Scientist: The surface this binder covers is a strand of the target, with nearby loops and flanking helices. The target is the C-terminal domain of a Rad51-like DNA recombination and repair protein from Aphanomyces astaci.

Target sequence: MFPDGIQSRSVVEVYGDAQSPKSLLLQHVCAAYLVHDKRTQVHYFDHECMVDASEMRQLVQACMSSNGHDGNDDDVDGTMERLFVYHAETSDDWSAKLHTVHTKLLAQSGVLPVIADTSYRKPVNVYAQLKDLVRQHSATIFAAKNSTYASP

Starting 90-residue minibinder: MRFVLRVPIFDGSPDTDIDEYPFGELTPEEERAAAALEAKANGDAEPAPPPLAPGRELFFFDSDDADELIRNVLPVLERGRVPEGAARAR

Here is the predicted structure of the unmutated complex.
């Protein structure tokens, strides 16, 4: 079915209620993708500042151990260097940060870009910019947001 | 605690036109499907809504334990491996 995970050029969306661990879930996903493929480069938009580098490092190390790797400090550090974390609130913030991602990807080859986004609110034009990254760079997007479909 | 996932369907030739993807919001049909999945999980089964747009599938997961919830959802996002008996709509 999906022996190598979700394909590139994909958008995967996760809708959770307020109590659901959306950020923790996406951190686990990012760690798995970083460990699985050395070409993976993660750009994580962390609006609520929920990502702690030490905790993310622990997830990467645990994922390496689960896959039979030693998880030594050099391999973990190298893996963490392929993770970039951004904070963006306004339309201008998003545009600047997405342009940074675009520019980084233009300067590289053979990278498998993964974009993770836990922002529950995004300016309207941001969706178009994210679609451009999927189109231009074959990015895979994992987005998590609050659900409103079953509001009591 | 609950998650609804909107996941691309890969059936050998996943040609999703990103320009037509309603990124960021569930469609009205998807909202009805998600509500139906939740109702069924709660024992309040209702008739299933019409089939969803091609190229995507919905999954519903809930748990009172955050670690269990992540354990159940993560395989879908990582490897596309759906737990047996998962609440899903296509």
């Amino acid at each position: 079915m999906f022996p190598d995970g979700i394909q590139s050029r994909s958008v995967v969306e996760v809708y959770g209620d307020a109590q659901s661990p959306k950020s923790l879930l996406l951190q686990h996903v990012c760690a798995a993708y970083l460990v699985h493929d050395k070409r993976t480069q993660v750009h994580y938009f962390d609006h609520e500042c929920m990502v702690d580098a030490s905790e993310m490092r622990q997830l990467v190390q645990a994922c390496m151990s689960s896959n039979g790797h030693d998880g030594n400090d050099d391999d973990v550090d190298g893996t963490m260097e392929r993770l970039f974390v951004y904070h963006a609130e306004t339309s201008d913030d998003w545009s600047a940060k997405l342009h940074t991602v675009h520019t980084k990807l233009l300067a590289q080859s053979g990278v498998l870009p993964v974009i993770a986004d836990t922002s529950y609110r995004k300016p309207v034009n941001v969706y178009a910019q994210l679609k451009d990254l999927v189109r231009q760079h074959s990015a895979t997007i994992f987005a998590a947001k609050n659900s409103t479909y079953a509001s009591p | 605690m609950r998650f609804v996932l909107r996941v691309p369907i890969f059936d050998g030739s996943p040609d999703t036109d990103i320009d037509e993807y309603p990124f960021g919001e569930l469609t009205p049909e998807e909202e009805r499907a998600a509500a139906a999945l939740e109702a069924k999980a709660n024992g309040d089964a209702e008739p299933a809504p019409p089939p969803l747009a091609p190229g995507r599938e919905l999954f519903f997961f809930d748990s009172d334990d955050a670690d269990e919830l992540i354990r159940n959802v993560l395989p879908v996002l990582e490897r596309g491996r759906v737990p047996e008996g998962a609440a899903r709509a296509r």

How do they meet?

Colleague: The binder's first strand runs along target V12 to G16. A binder loop carrying I18, Y21 and F23 reaches the target helix spanning Y127 to R135, and the binder's second helix lies against target L24, L25, H28 and V29. All structures and binding outcomes here are computed, not measured. Each round mutates the best design so far, called the reference.

Scientist: Round one: A34D+A53P+R79D would impair recognition of the target. True?

Colleague: True, as predicted. Binder D34 keeps alanine's packing on target Y149 and adds a hydrogen bond, P53 stays out of contact, and position 79 still only grazes the target. Elsewhere, binder F23 loses target E13 and L130. No single mutation can be blamed, and the starting design remains the reference.

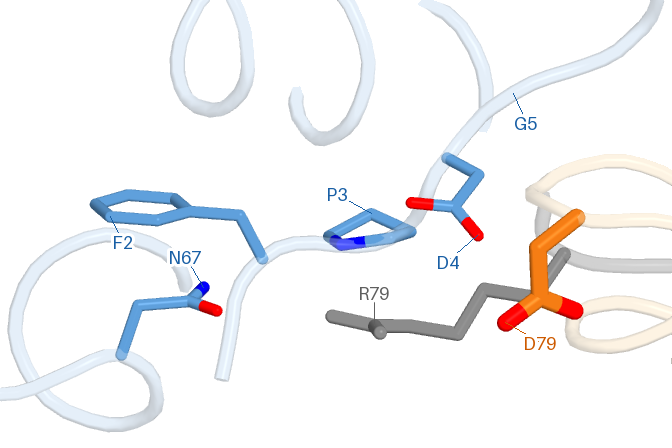
R79D near target F2, P3, D4, G5 and N67, with the old side chain gray, the new one orange and target residues blue. The close-ups each come from a single predicted structure, whose polar contacts are dashed; a bond that most other predictions lack is treated as absent in the text.

Scientist: Is the L26P variant a tighter or a looser binder than the reference?

Colleague: Neither; predicted affinity is about the same. Proline in this binder loop keeps leucine's packing on target Y15 and adds Y149. Either nonpolar side chain seems to serve, and L26 stays.

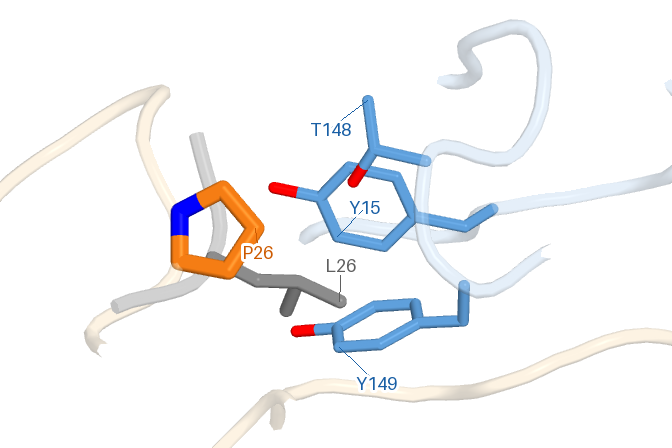
L26P beside target Y15, T148 and Y149.

Scientist: Following P8T, how does the binder compare?

Colleague: It is predicted to bind better. Binder P8 packed on target V12, whereas T8 forms a backbone hydrogen bond with target E13. Proline lacks the amide hydrogen used in strand pairing, so threonine, which favors strands, plausibly lets the pairing extend. The pose shifts, with binder R6 now bonding to the backbone of target Y15 and binder V7 packing on target V14. This becomes the reference.

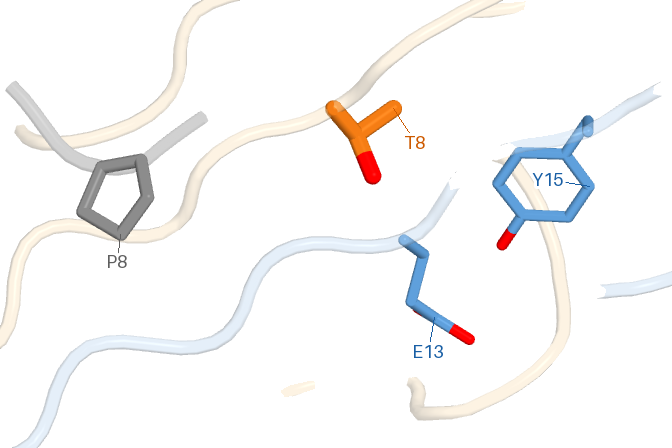
P8T beside target E13 and Y15, with the old binder laid onto the new pose.

Scientist: True or false: F10W+A66L+L74Y changes binding very little.

Colleague: False; predicted binding deteriorates sharply. Binder W10 keeps the hold on target V11 and spreads to R9 and S10. Binder L66 still touches target P21, and binder Y74 adds target A32 to H28 and V29. However, binder F3 loses target P21 and binder I70 loses target H28. The three larger side chains may crowd their neighbors, and the set is dropped.

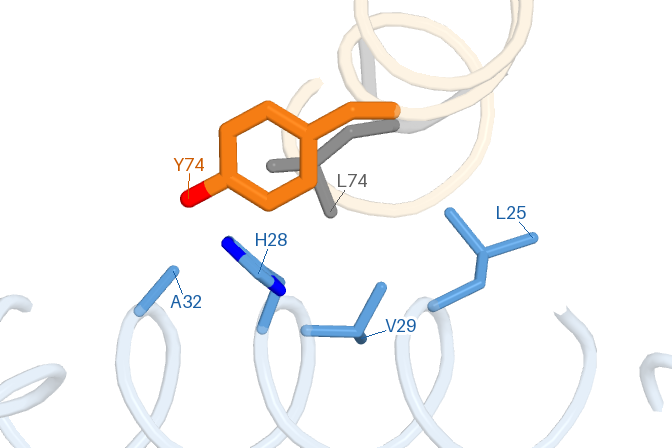
L74Y beside target L25, H28, V29 and A32.

Scientist: A66P would impair recognition. True?

Colleague: Not true; modelled recognition stays steady. Proline in the binder's second helix rests on target P21 as alanine did, although binder F3 loses that contact. The reference keeps A66.

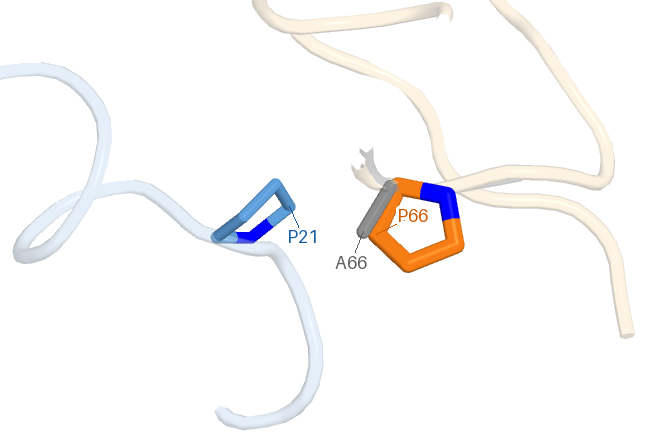
A66P beside target P21.

Scientist: Is F10W+D19Q+F23Y tighter or looser?

Colleague: Much looser, by prediction. Binder W10 holds target V11 as before, but the loop comes away. Neutral Q19 loses the salt bridge to target R135 and the backbone bond to K131. Binder F23 nestled among target V11, E13, Y127, L130, K131 and I141, whereas Y23 merely brushes target Y15 and K145. A hydroxyl may be unwelcome in that largely nonpolar pocket, though the mutations are not separated. None is kept.

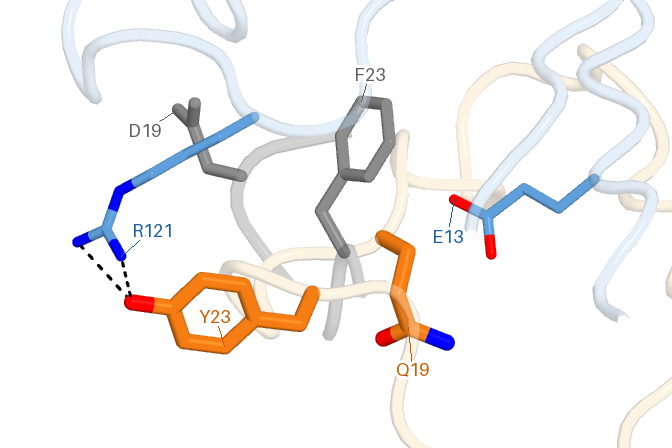
F23Y and D19Q with target E13 and R121, the old binder laid onto the new pose.

Scientist: How does the binder compare after E31L?

Colleague: It is expected to bind comparably. Position 31, in the binder's first helix, makes no lasting target contact with either side chain. The reference is unchanged.

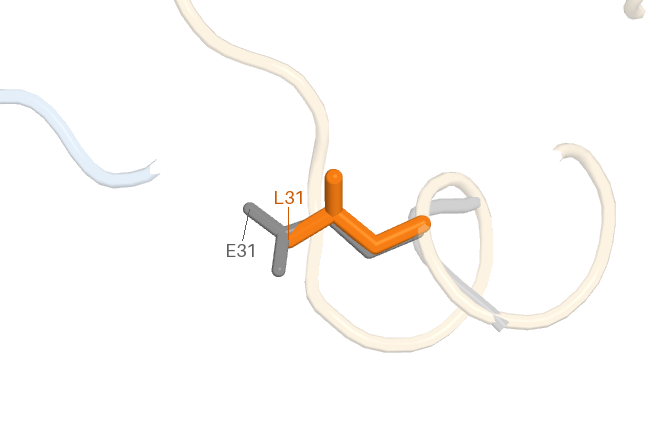
E31L, with no target residue close enough to be drawn.

Scientist: True or false: E20S+I70V+R79E changes binding very little.

Colleague: False; predicted binding improves. Binder S20 now brushes target K131, the smaller V70 keeps isoleucine's packing on target P21, L24, L25 and H28, and E79 grazes target D4 and G5 as arginine did. Elsewhere, binder L5 gains target P21, binder I9 gains target I6, and binder G24 bonds to target K145. The interface may settle more snugly, but no one mutation earns the credit. All three enter the reference.

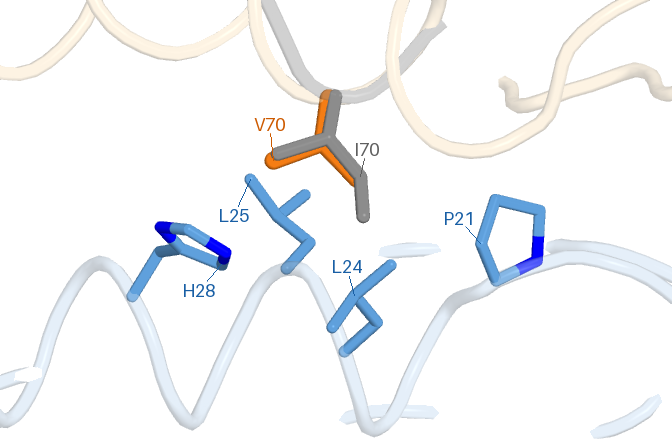
I70V beside target P21, L24, L25 and H28.

Scientist: P22L would impair recognition. True?

Colleague: Not true; predicted recognition holds steady. Either residue in this binder loop only skims target E13. Binder T8 loses a hydrogen bond to target E13 and binder L26 leaves target Y15, at no evident cost. P22 stays.

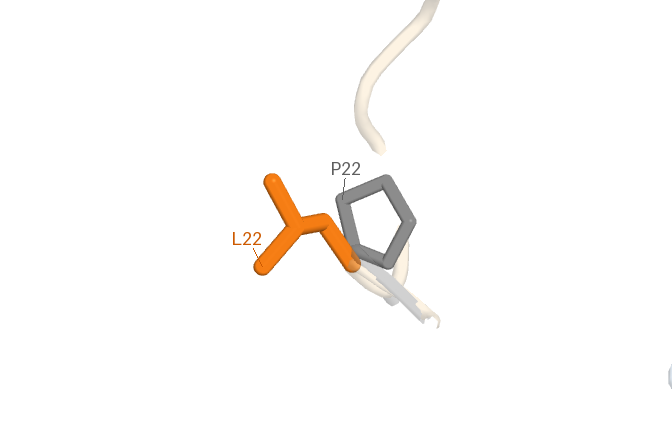
P22L, with no target residue near enough to be shown.

Scientist: Is R6L+E25Y+L77E a tighter or a looser binder?

Colleague: Far looser in the model. Binder R6 paired with the backbone of target Y15 and packed on Y149; L6 pairs with target E13 instead, and the pose shifts. Binder L77 had both packing and a backbone bond with target I6, while charged E77 has no steady contact. Position 25 only brushes target Y15 either way. A slipped strand and a lost nonpolar contact could both contribute, and the set is discarded.

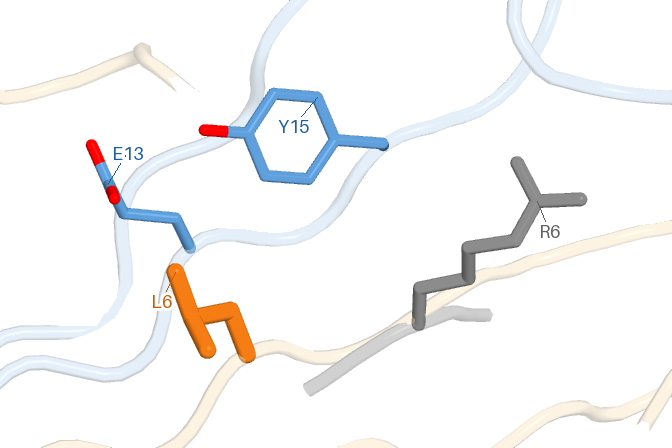
R6L beside target E13 and Y15, with the old binder laid onto the new pose.

Scientist: Following V73T, how does it compare?

Colleague: It is predicted to bind worse. Threonine in the binder's second helix still packs on target L25, but it swaps a methyl for a hydroxyl against a leucine, which offers no hydrogen bond in return. That is a likely cost. Binder L77 also trades its backbone bond with target I6 for contacts with L25, V29 and Y33. V73 stays.

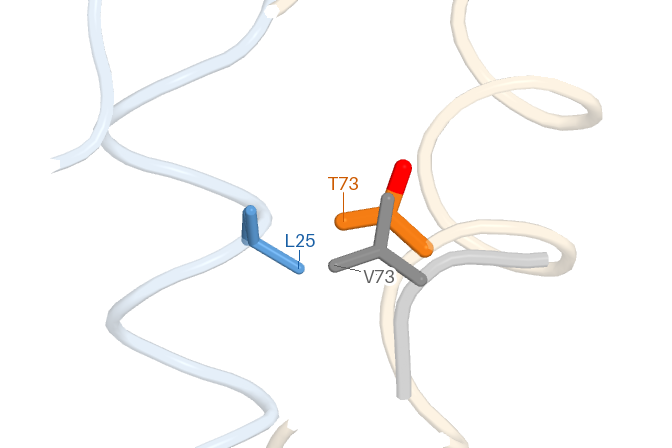
V73T beside target L25.

Scientist: True or false: L5D+V7A+F10Y changes binding very little.

Colleague: False; computed binding deteriorates greatly. Binder L5 packed on target V14, P21 and K22, and binder V7 on target V14, but D5 and A7 make only glancing contact. Binder Y10 retains target V11. Stripping the nonpolar cover from target V14 is a plausible cause, though it is not isolated. The reference stands.

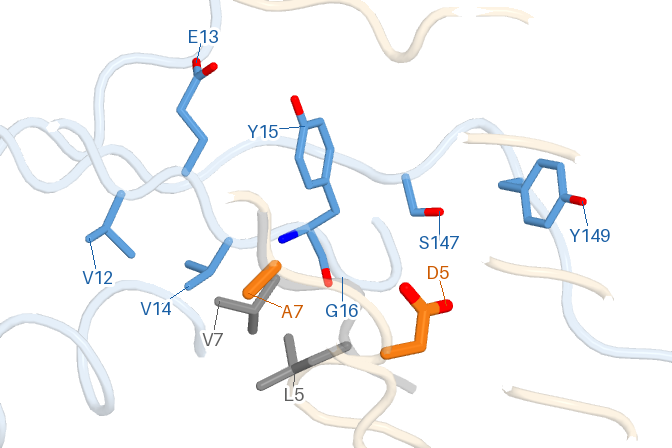
L5D and V7A near target V12, E13, V14, Y15, G16, S147 and Y149.

Scientist: E79M would impair recognition. True?

Colleague: True, according to the prediction. Binder E79 grazes target D4 and G5, and methionine adds only faint contact with F2 and P3. Farther off, binder L5, F10 and L74 lose packing while L77 gains some. The local contacts do not explain the preference, but E79 stays.

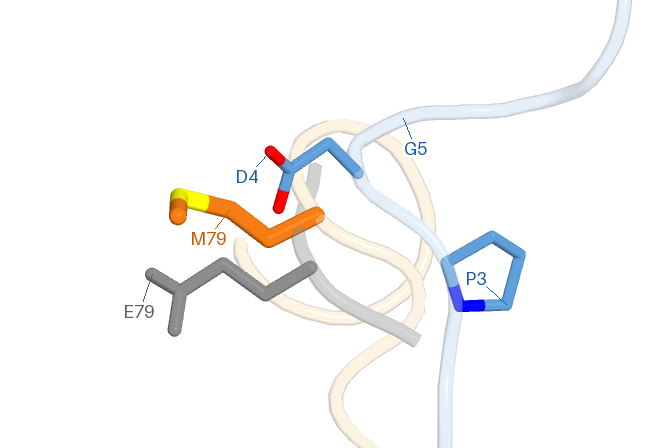
E79M near target P3, D4 and G5.

Scientist: Is Y21L+E78F+E79N tighter or looser?

Colleague: Looser, as modelled. Binder L21 keeps target V11 and K131 but gives up tyrosine's packing and hydrogen bond with target E13. Binder F78 extends from target F2 to G5, V29, A32 and Y33, while N79 remains peripheral. The wider contact evidently does not rescue the combination, which is dropped.

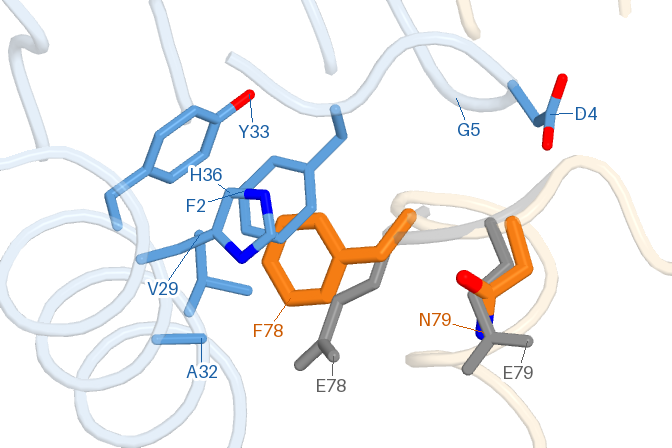
E78F and E79N near target F2, D4, G5, V29, A32, Y33 and H36.

Scientist: How does the binder compare after F10L?

Colleague: It is expected to bind worse. Binder F10 packs on target V11 and pairs with its backbone, whereas L10 makes those contacts with target R9 instead. Tryptophan and tyrosine both kept V11, albeit in poorly faring combinations, so an aromatic ring may help position this end of the strand. F10 stays.

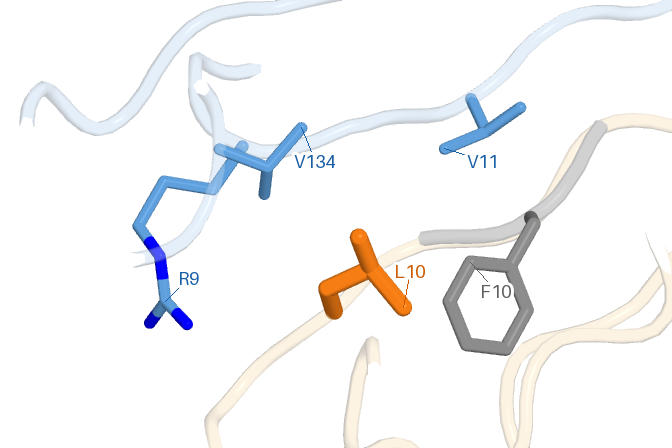
F10L near target R9, V11 and V134, with the old binder laid onto the new pose.

Scientist: True or false: I18A+N42T+E79K changes binding very little.

Colleague: False; predicted binding deteriorates. Binder I18 packed on target K131, V134 and R135, while the short A18 only skims target R9 and V134. Position 42 stays off the interface and K79 touches it lightly. The lost packing is a reasonable suspect, but replacing E79 alone also hurt. None is carried forward.

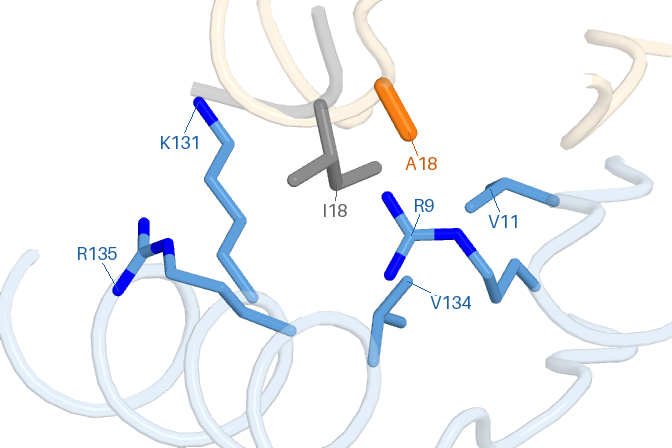
I18A near target R9, V11, K131, V134 and R135.

Scientist: L5H would impair recognition. True?

Colleague: True in the prediction. Histidine in the binder's strand keeps leucine's contacts with target V14, P21 and K22 and adds L25. Its polar ring probably suits this mostly nonpolar patch less well, which also fits the earlier result with aspartate. L5 stays.

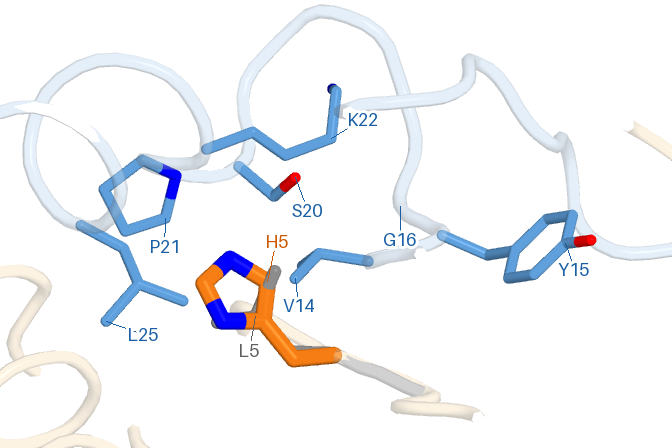
L5H among target V14, Y15, G16, S20, P21, K22 and L25.

Scientist: Which design is best overall?

Colleague: The one carrying P8T+E20S+I70V+R79E. It is predicted to bind far better than the start, with a confidently modelled interface.

Its sequence: MRFVLRVTIFDGSPDTDIDSYPFGELTPEEERAAAALEAKANGDAEPAPPPLAPGRELFFFDSDDADELVRNVLPVLEEGRVPEGAARAR

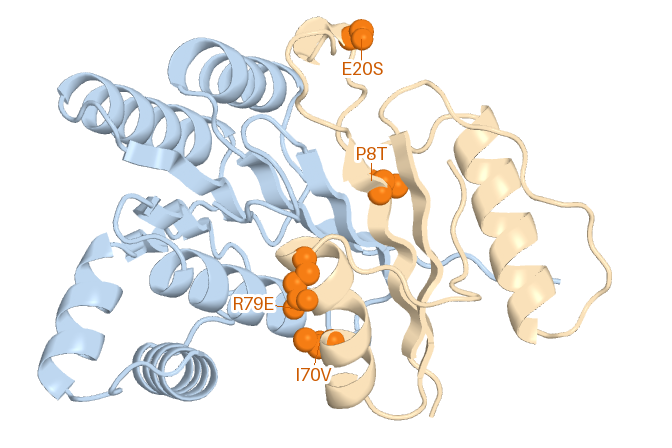
The whole final complex, with the target pale blue, the binder pale orange and side chains that differ from the start as orange spheres.

Scientist: What does this target want from a binder?

Colleague: The predictions favor a strand whose backbone pairs with target V11, E13 and Y15, through binder F10, T8 and R6. Threonine beats proline at 8, and phenylalanine beats leucine at 10. They also favor nonpolar side chains on nonpolar patches: binder L5 and V7 over target V14, and binder V70, V73, L74 and L77 along target L25, H28, V29 and I6.

In the binder's loop, they support keeping hydrophobic I18 and F23 against the helix around target K131, acidic D19 for target R135, and Y21 for target E13, although that evidence comes from combined mutations. Glutamate is preferred at binder 79 for unclear reasons, while 22, 26, 31 and 66 tolerate the substitutions tried. The predictions argue against polar groups at binder 5 and 73, against changes that shift the strand pairing established with T8, and against adding bulk simply to touch more of the target.